# Designing a nanobody against a bacterial oxidoreductase C-terminal domain-containing protein

Target sequence: MPWQWSDQYDLKLQMAGIKNECDRTVLRGAPSSQRFCIFHLKEDRLHCVEAINSPQEFASGKQFIAAGARIDVERLGNPAVPLNDAIA

Starting nanobody (both chains are numbered sequentially): QVQLQESGGGLVQAGGSLRLSCAASGRGFNFALMGWFRQAPGKEREFVAAVEWEGGFTYYADSVKGRFTISRDNAKNTVFLQMNSLKPEDTAVYYCAGYKRTTRGSENYVRLYWGKGTQVTVSS

This is the structural model for those sequences.
């Protein structure tokens, strides 16, 4: 199959949860890598995940939302920290 | 369907300041992030700064932290980059970028839009 590059590049977006009434967002991952997540929190609990080309982080985000887990926002924003270690 | 137009580039002496602007025009301003990338001659385009559009949280490359400040004006669909304490190493074409949420069928995507770039030249 031919390999193709484009300056306009659509990245798969997987979303779960509701952004309304959230009081904080956390970016995890580098936008330059075109793999990153935006997490939306309310009172340190994850309410929404927007995962850009990041299916494993999307799956974890859904689990965190369902569990109502408290999130350590500093760890959540640090891609060197495993995502499960961001649970407080 | 979205156009990004940068302005504010130019020639400045080391230690000086510049303020870049990027105005978005067109339809459908459902951005997840807007921000800035730069490309120096002979180098790859690199991330500089971004702002999460709805919440206003900001993110910076390590090389510019403490010197550059990104901000936005939601009413004008404009993002700004205040560049202080400029160094010759900051010389580059600066590109505005927008990560717009879009839908194709039942699936969601982010489409990345680029401006045409504005030249910043920092002389020693």
């Amino acid at each position: 199959m031919p390999w193709q590059w484009s300056d306009q590049y659509d990245l798969k977006l997987q979303m779960a949860g509701i952004k309304n009434e959230c009081d904080r967002t956390v970016l995890r991952g580098a936008p330059s890598s075109q793999r990153f997540c935006i997490f939306h929190l309310k009172e340190d609990r994850l309410h929404c995940v927007e995962a850009i080309n990041s299916p494993q982080e999307f799956a974890s985000g859904k689990q965190f939302i369902a569990a109502g887990a408290r999130i350590d926002v500093e760890r959540l924003g640090n891609p060197a920290v495993p995502l499960n270690d961001a649970i407080a | 369907q979205v156009q990004l137009q940068e302005s504010g580039g130019g020639l400045v002496q080391a230690g000086g300041s510049l303020r870049l602007s990027c105005a978005a025009s067109g339809r459908g301003f459902n951005f997840a992030l807007m921000g800035w990338f730069r490309q120096a001659p002979g180098k790859e385009r690199e991330f500089v700064a971004a702002v999460e559009w709805e919440g206003g949280f900001t993110y910076y490359a390590d090389s510019v932290k403490g010197r550059f400040t990104i901000s936005r004006d939601n009413a004008k669909n404009t993002v700004f980059l205040q560049m202080n304490s400029l160094k010759p190493e900051d010389t580059a074409v600066y590109y505005c970028a927008g990560y717009k949420r879009t839908t194709r069928g039942s699936e969601n995507y982010v489409r990345l839009y680029w401006g045409k770039g504005t030249q910043v030249t920092v002389s020693s």

All structures and outcomes described here are a model's predictions, and none was verified by measurement.

## Round 1

Once L33Y+F57N+Y59F+Y113Q was considered, binding was expected to stay level with the starting design, which remained the working design. In CDR1, Tyr33 gave up leucine's contact with target Phe36 and hydrogen-bonded to target Glu50. In CDR2, Asn57 hydrogen-bonded to target Thr25, whereas phenylalanine had rested on Arg24. Phe59 lost the hydrogen bond to the target's Leu27 backbone but lay against Thr25, Leu27 and Ile38. CDR3 position 113 lost a marginal contact. The pose shifted, and gains and losses may have cancelled.

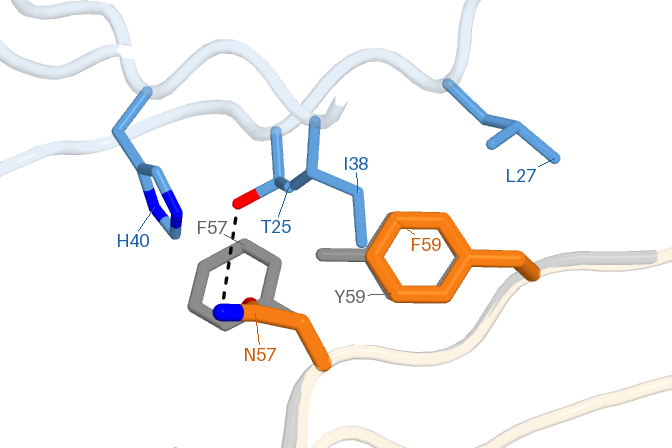
Y59F and F57N near target Thr25, Leu27, Ile38 and His40, with the old binder laid onto the new pose, old side chains gray, new ones orange and target residues blue. Only one of the repeated predictions is pictured each time, with dashes for its possible hydrogen bonds; the text follows the consensus of the predictions, so the two can differ.

## Round 2

Under Y99E+Y109R+R111F+L112F, all in CDR3, predicted binding was severely impaired. The model could not place the variant reliably, so only the old contacts were informative. Tyr99 had engaged target Pro31 and Phe36, Tyr109 had covered target Asp10, Leu11 and Lys12, and Arg111 had formed a salt bridge with Asp10. Leu112 had been peripheral. Replacing both aromatic rings with charges while removing that bridge was plausibly too disruptive.

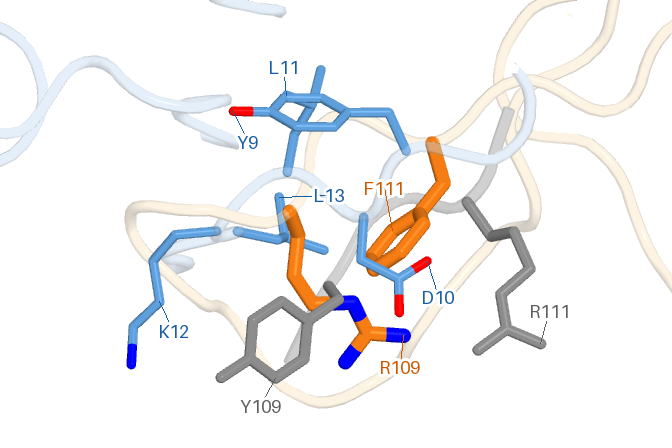
Y109R and R111F beside target Asp10, Leu11 and Lys12, with the variant laid onto the earlier design's pose.

## Round 3

With L112S applied, predicted binding was maintained. Leucine had only grazed target Gln8 and Tyr9, while serine hydrogen-bonded to the backbone at Asp7 and Tyr9. Such bonds may earn little at an exposed edge, where water competes for the same groups. The substitution was not kept.

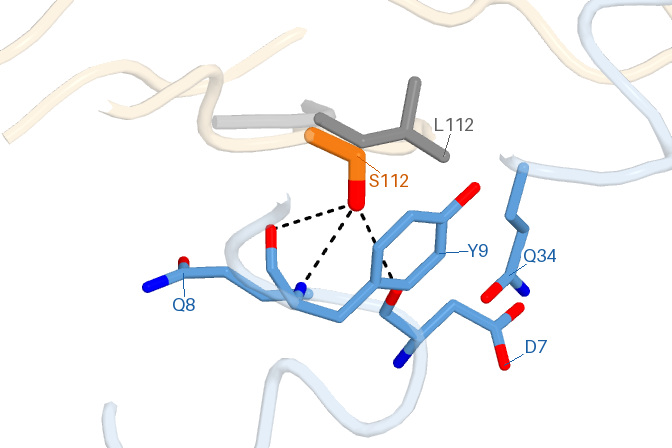
L112S with target Asp7, Gln8 and Tyr9.

## Round 4

Put simply, Y59A made the modelled binder stick less tightly. Tyrosine had both leaned on target Leu27 and hydrogen-bonded to its backbone, and alanine could hardly reach it. Since the round 1 variant held level with phenylalanine here, the ring probably mattered more than the hydroxyl.

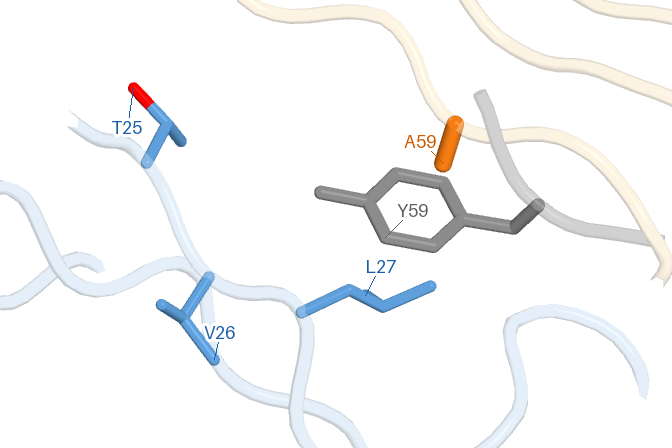
Y59A with target Thr25, Val26 and Leu27.

## Round 5

Relative to the working design, E54N+F57M+Y99M+N108F was predicted to bind worse, and it yielded no dependable pose. It removed Glu54's salt bridge to target Lys19 and the aromatic rings at binder positions 57 and 99. It also enlarged CDR3 residue Asn108, whose backbone had paired with target Leu13. Any of these could have contributed.

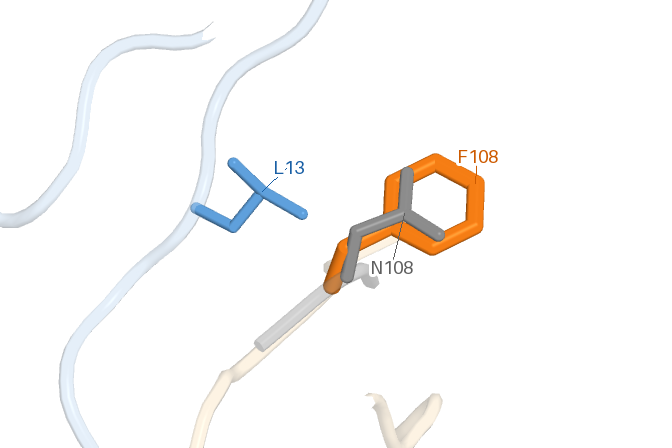
N108F beside target Leu13.

## Round 6

Introduced into the working design, T102I produced a predicted gain in binding and was carried forward. Neither threonine nor isoleucine at this CDR3 position held a lasting contact with the target, so the contacts did not explain the gain.

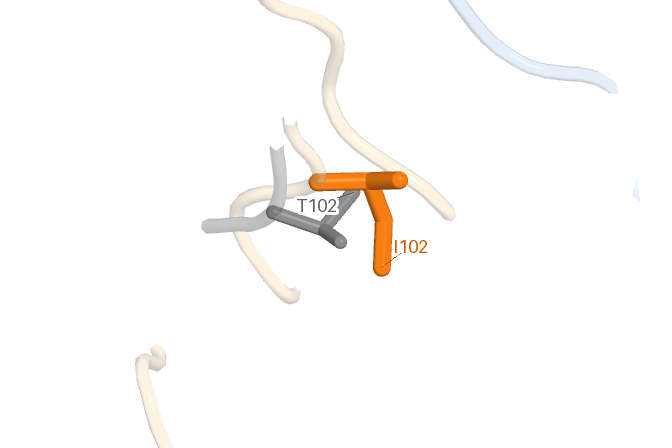
T102I, with no target residue close enough to draw.

## Round 7

Once E52I was considered, binding was expected to increase, and this CDR2 substitution joined the working design. Glutamate had touched target Thr25, while isoleucine also reached Leu27 and Ile38. A nonpolar side chain likely suited this hydrophobic strand surface better than a charge that was costly to bury. The gain came even though binder Glu54 lost its salt bridge to target Lys19.

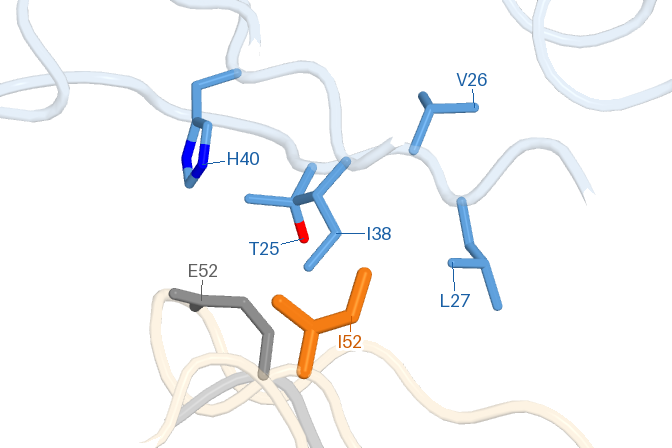
E52I among target Thr25, Leu27, Ile38 and His40.

## Round 8

Under A32L+E54D+G55T+F57T, predicted binding was improved, and all four substitutions were carried forward. In CDR1, Ala32 had scarcely reached target Ile38, whereas leucine nestled among target Phe36, Ile38, Glu50 and Ile52. In CDR2, Asp54 restored the salt bridge to target Lys19, although it stayed near the like-charged Glu50. Thr55 and Thr57 each hydrogen-bonded to target Thr25, where glycine and phenylalanine had offered little. Fuller hydrophobic packing and better polar pairing were both plausible causes, but no substitution was tested alone.

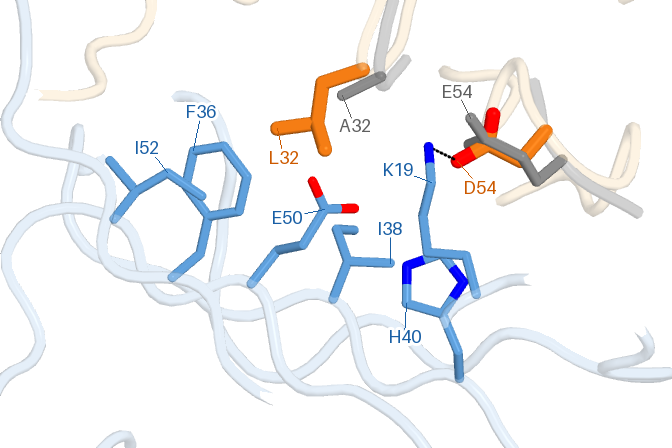
E54D and A32L with target Lys19, Phe36, Ile38, His40, Glu50 and Ile52.

## Round 9

With L32F+T57F+Y99F+Y109R applied, predicted binding was sharply reduced. Phe32 met the same target residues as leucine, and Phe57 exchanged the hydrogen bond to target Thr25 for contact with Arg24. Phe99 left target Pro31, touching Leu11 and Phe36. Arg109 kept target Asp10 but lost Leu11 and Lys12. Y109R had also featured in round 2's large loss, making it a suspect, though an unconfirmed one.

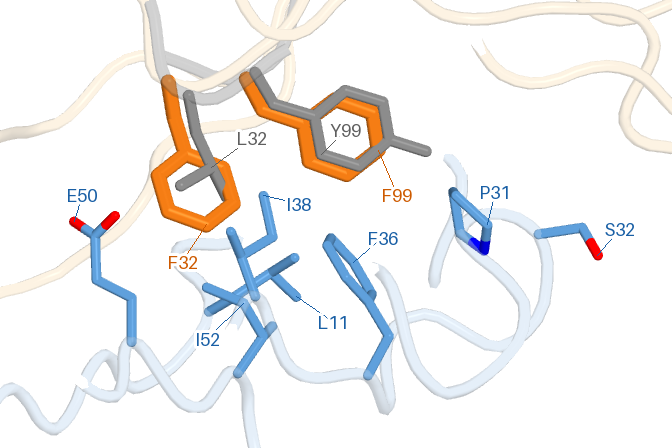
L32F and Y99F with target Leu11, Pro31, Phe36, Ile38 and Ile52.

## Round 10

Put simply, Y99F left the modelled binder sticking about as before, and it was not adopted. The ring stayed against target Phe36 but lost both its contact with Pro31 and the hydrogen bond to that residue's backbone. Binder framework residue Phe47 picked up contact with Pro31. The hydroxyl thus seemed dispensable, and Y99F alone could not account for round 9.

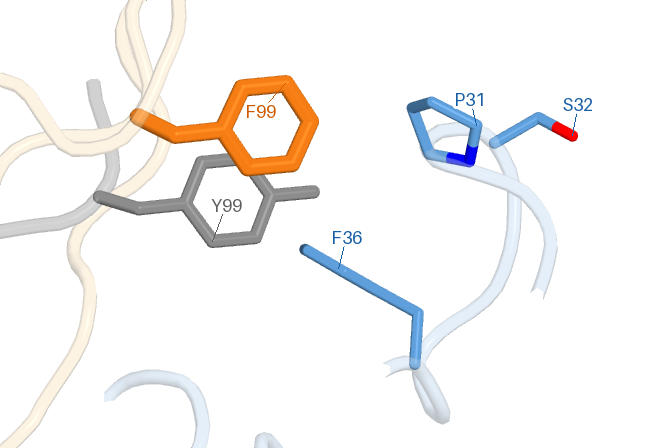
Y99F with target Pro31, Ser32 and Phe36.

## Round 11

Relative to the working design, F29L was predicted to bind about the same and was set aside. This CDR1 position made no sustained target contact with either side chain, consistent with its indifference to the change.

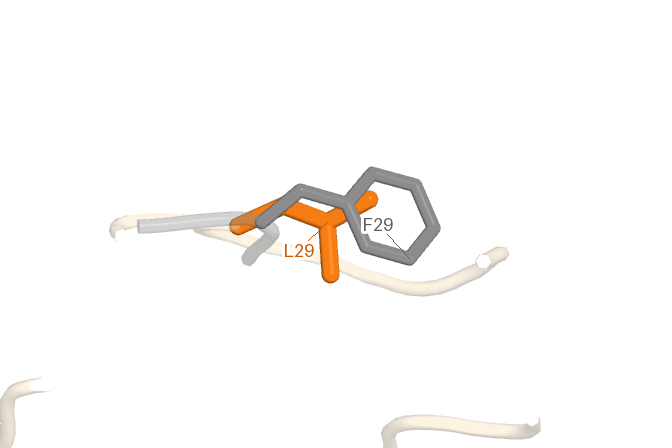
F29L, with no target residue near enough to show.

## Round 12

Introduced into the working design, Y59D produced a predicted loss in binding. Aspartate still touched target Leu27 but made no hydrogen bond to its backbone, and binder Asp54 lost contact with target His40. As with alanine, the missing ring was a likely cause, here perhaps compounded by a charge beside a hydrophobic side chain.

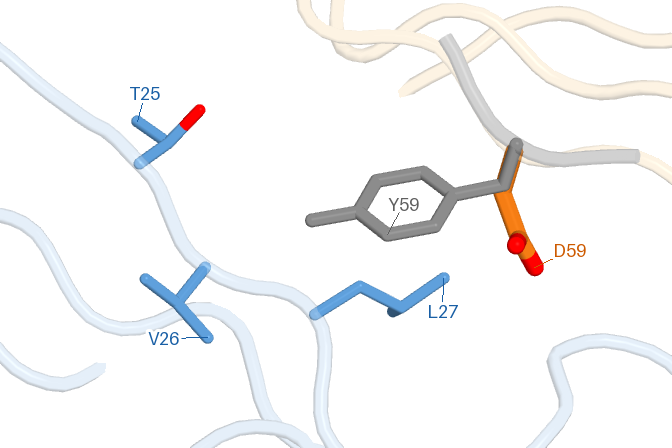
Y59D with target Thr25, Val26 and Leu27.

## Round 13

Once L33F+R104D+R111K+Y113N was considered, binding was expected to decrease greatly. Phe33 kept target Phe36 and added Pro31, which binder Tyr99 no longer lay against. In CDR3, Asp104 and Lys111 both lost the salt bridges that the arginines had made with target Asp10, and Asn113 lost a faint contact with Gln8. Leaving Asp10 without these partners may have been costly, as may crowding near Pro31.

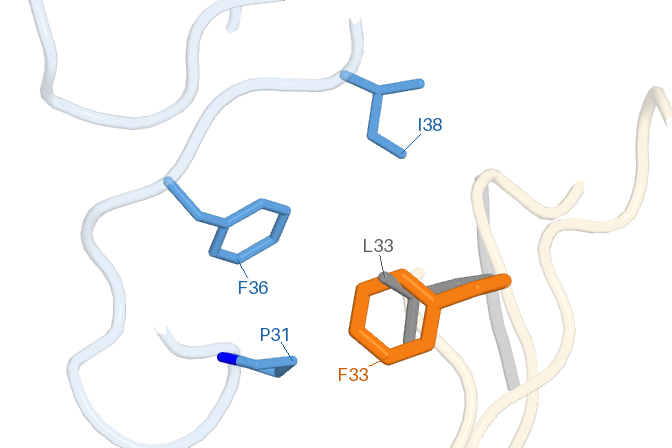
L33F with target Pro31, Phe36 and Ile38.

## Round 14

Under L33I, predicted binding was severely impaired. Isoleucine touched target Phe36 just as leucine had, and the small changes elsewhere, including binder Asp54 leaving target His40, offered no clear explanation. Isoleucine branches closer to the backbone, which may have fitted this site poorly. Equal size and hydrophobicity did not make the residues interchangeable.

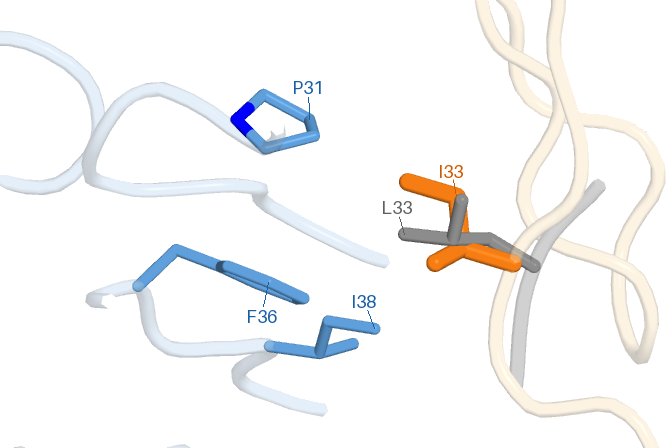
L33I beside target Pro31, Phe36 and Ile38.

## Round 15

With I52T+Y99F+R104D+Y109L applied, predicted binding was greatly reduced. Binder Thr52 hydrogen-bonded to target Thr25 but no longer reached Ile38. Phe99 again left target Pro31 for Leu11, Asp104 lost the bridge to target Asp10, and Leu109 kept Asp10 while losing Leu11 and Lys12. Y99F had been neutral alone, so suspicion fell on the other three substitutions or on the combination.

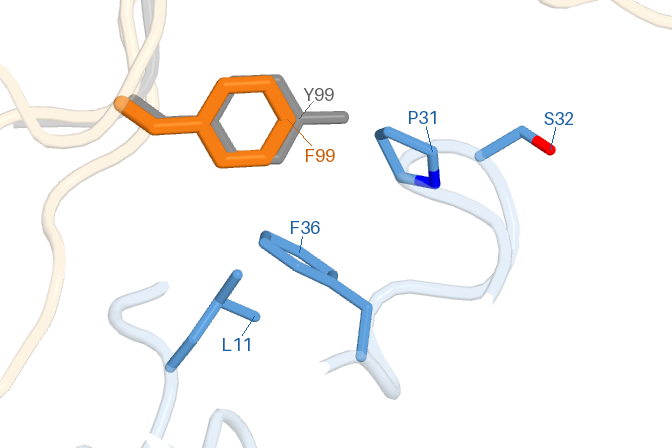
Y99F with target Leu11, Pro31, Ser32 and Phe36.

## Round 16

Put simply, Y99L made the modelled binder stick less tightly. Leucine kept target Phe36 and lost Pro31, just as phenylalanine had in round 10 without penalty. The contact partners therefore did not explain the difference, but a flat aromatic ring may fit against Phe36 better than a smaller, branched side chain.

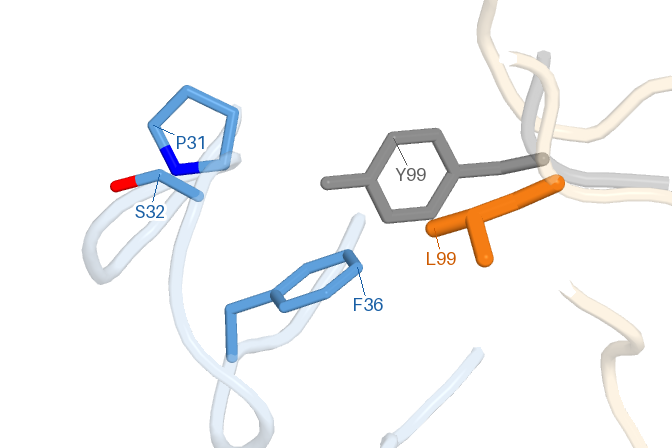
Y99L with target Pro31, Ser32 and Phe36.

## Round 17

Relative to the working design, R111K was predicted to bind about the same and was not retained. Lysine lost the salt bridge to target Asp10 and only brushed Asp7, Tyr9 and Asp10. Binder Arg104 still bridged to Asp10, which may have been enough. In round 13, that arginine had been replaced too.

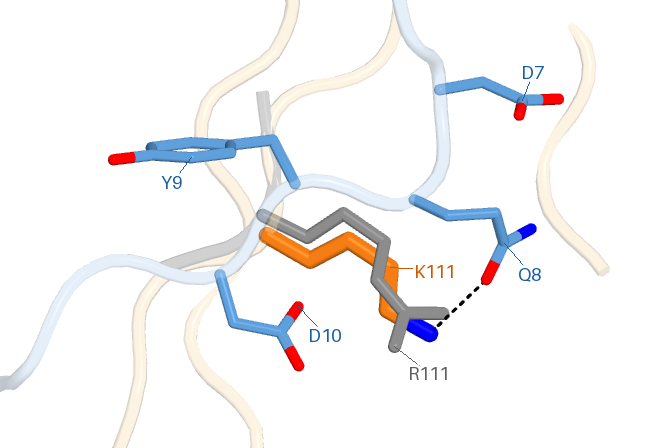
R111K near target Asp7, Gln8, Tyr9 and Asp10.

## Round 18

Introduced into the working design, Y113N produced no net change in predicted binding and was not kept. Both side chains merely skimmed target Gln8. With R111K also neutral alone, round 13's loss pointed toward L33F, R104D or a combined effect.

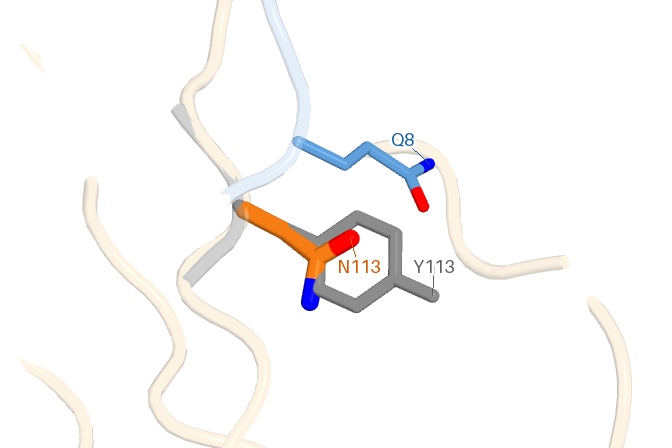
Y113N near target Gln8.

## Round 19

Once L33F+Y99P+I102T+R111G was considered, binding was expected to decrease greatly. Phe33 again reached target Pro31, while Pro99 kept only target Phe36. I102T reversed the round 6 substitution, and Gly111 lost the bridge to target Asp10. The pose shifted, separating binder Ile52 from target Ile38 and breaking Thr55's hydrogen bond to target Thr25. Proline's rigidity and glycine's flexibility may both have disturbed CDR3, but their effects were not isolated.

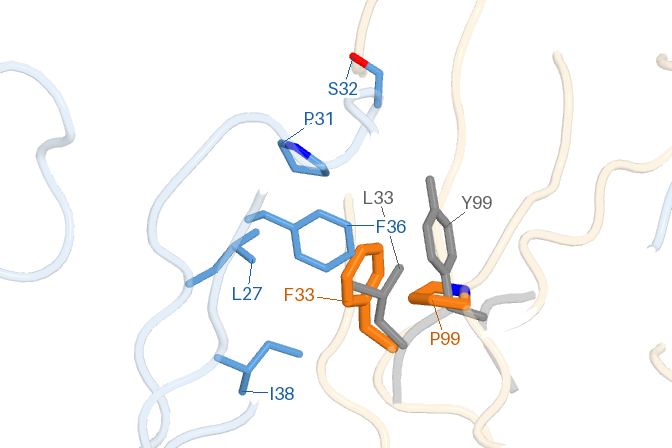
L33F and Y99P with target Leu27, Pro31, Ser32, Phe36 and Ile38.

## The final design

The best design overall was the working design from round 8, carrying A32L+E52I+E54D+G55T+F57T+T102I. It was predicted to bind far better than the start, with a confidently modelled interface.

Final sequence: QVQLQESGGGLVQAGGSLRLSCAASGRGFNFLLMGWFRQAPGKEREFVAAVIWDTGTTYYADSVKGRFTISRDNAKNTVFLQMNSLKPEDTAVYYCAGYKRITRGSENYVRLYWGKGTQVTVSS

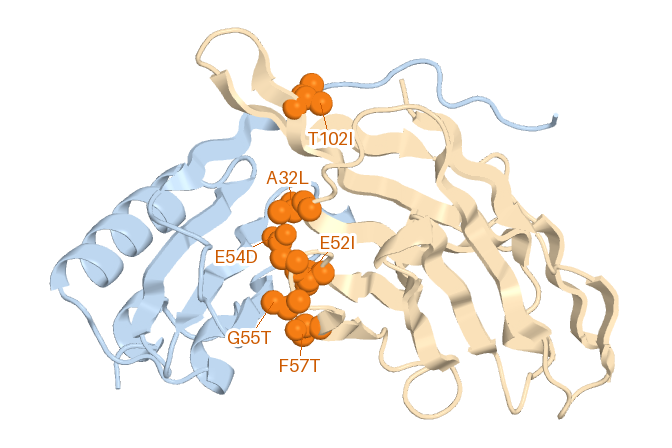
The final complex, with the target pale blue, the binder pale orange and side chains that differ from the start as orange spheres.

## What this target wants from a binder

The predictions favored well-fitted nonpolar side chains over the target's Leu27, Phe36 and Ile38. On the binder, that meant isoleucine at 52, leucine at 33 and aromatic rings at 59 and 99, with Tyr99's hydroxyl optional. Leu32 covered the same surface, though it arrived as part of a group. That group also supplied Asp54 for target Lys19, and Thr55 and Thr57 for hydrogen bonds to target Thr25.

In CDR3, the favored design paired the backbones of Asn108 and Val110 with target Leu13 and Leu11, and laid Tyr109 across target residues 10 to 12. Arg101, Glu107 and Arg104 met the opposite charges of target Glu50, Lys12 and Asp10, respectively, although none was varied alone. Ile102 was preferred for reasons the contacts did not reveal. Binder positions 29, 111, 112 and 113 each tolerated the single substitution tried.

The predictions argued against isoleucine at binder position 33, alanine or aspartate at 59, and leucine at 99. They also suggested caution with L33F, R104D and replacing Tyr109, which appeared only in combinations with large predicted losses.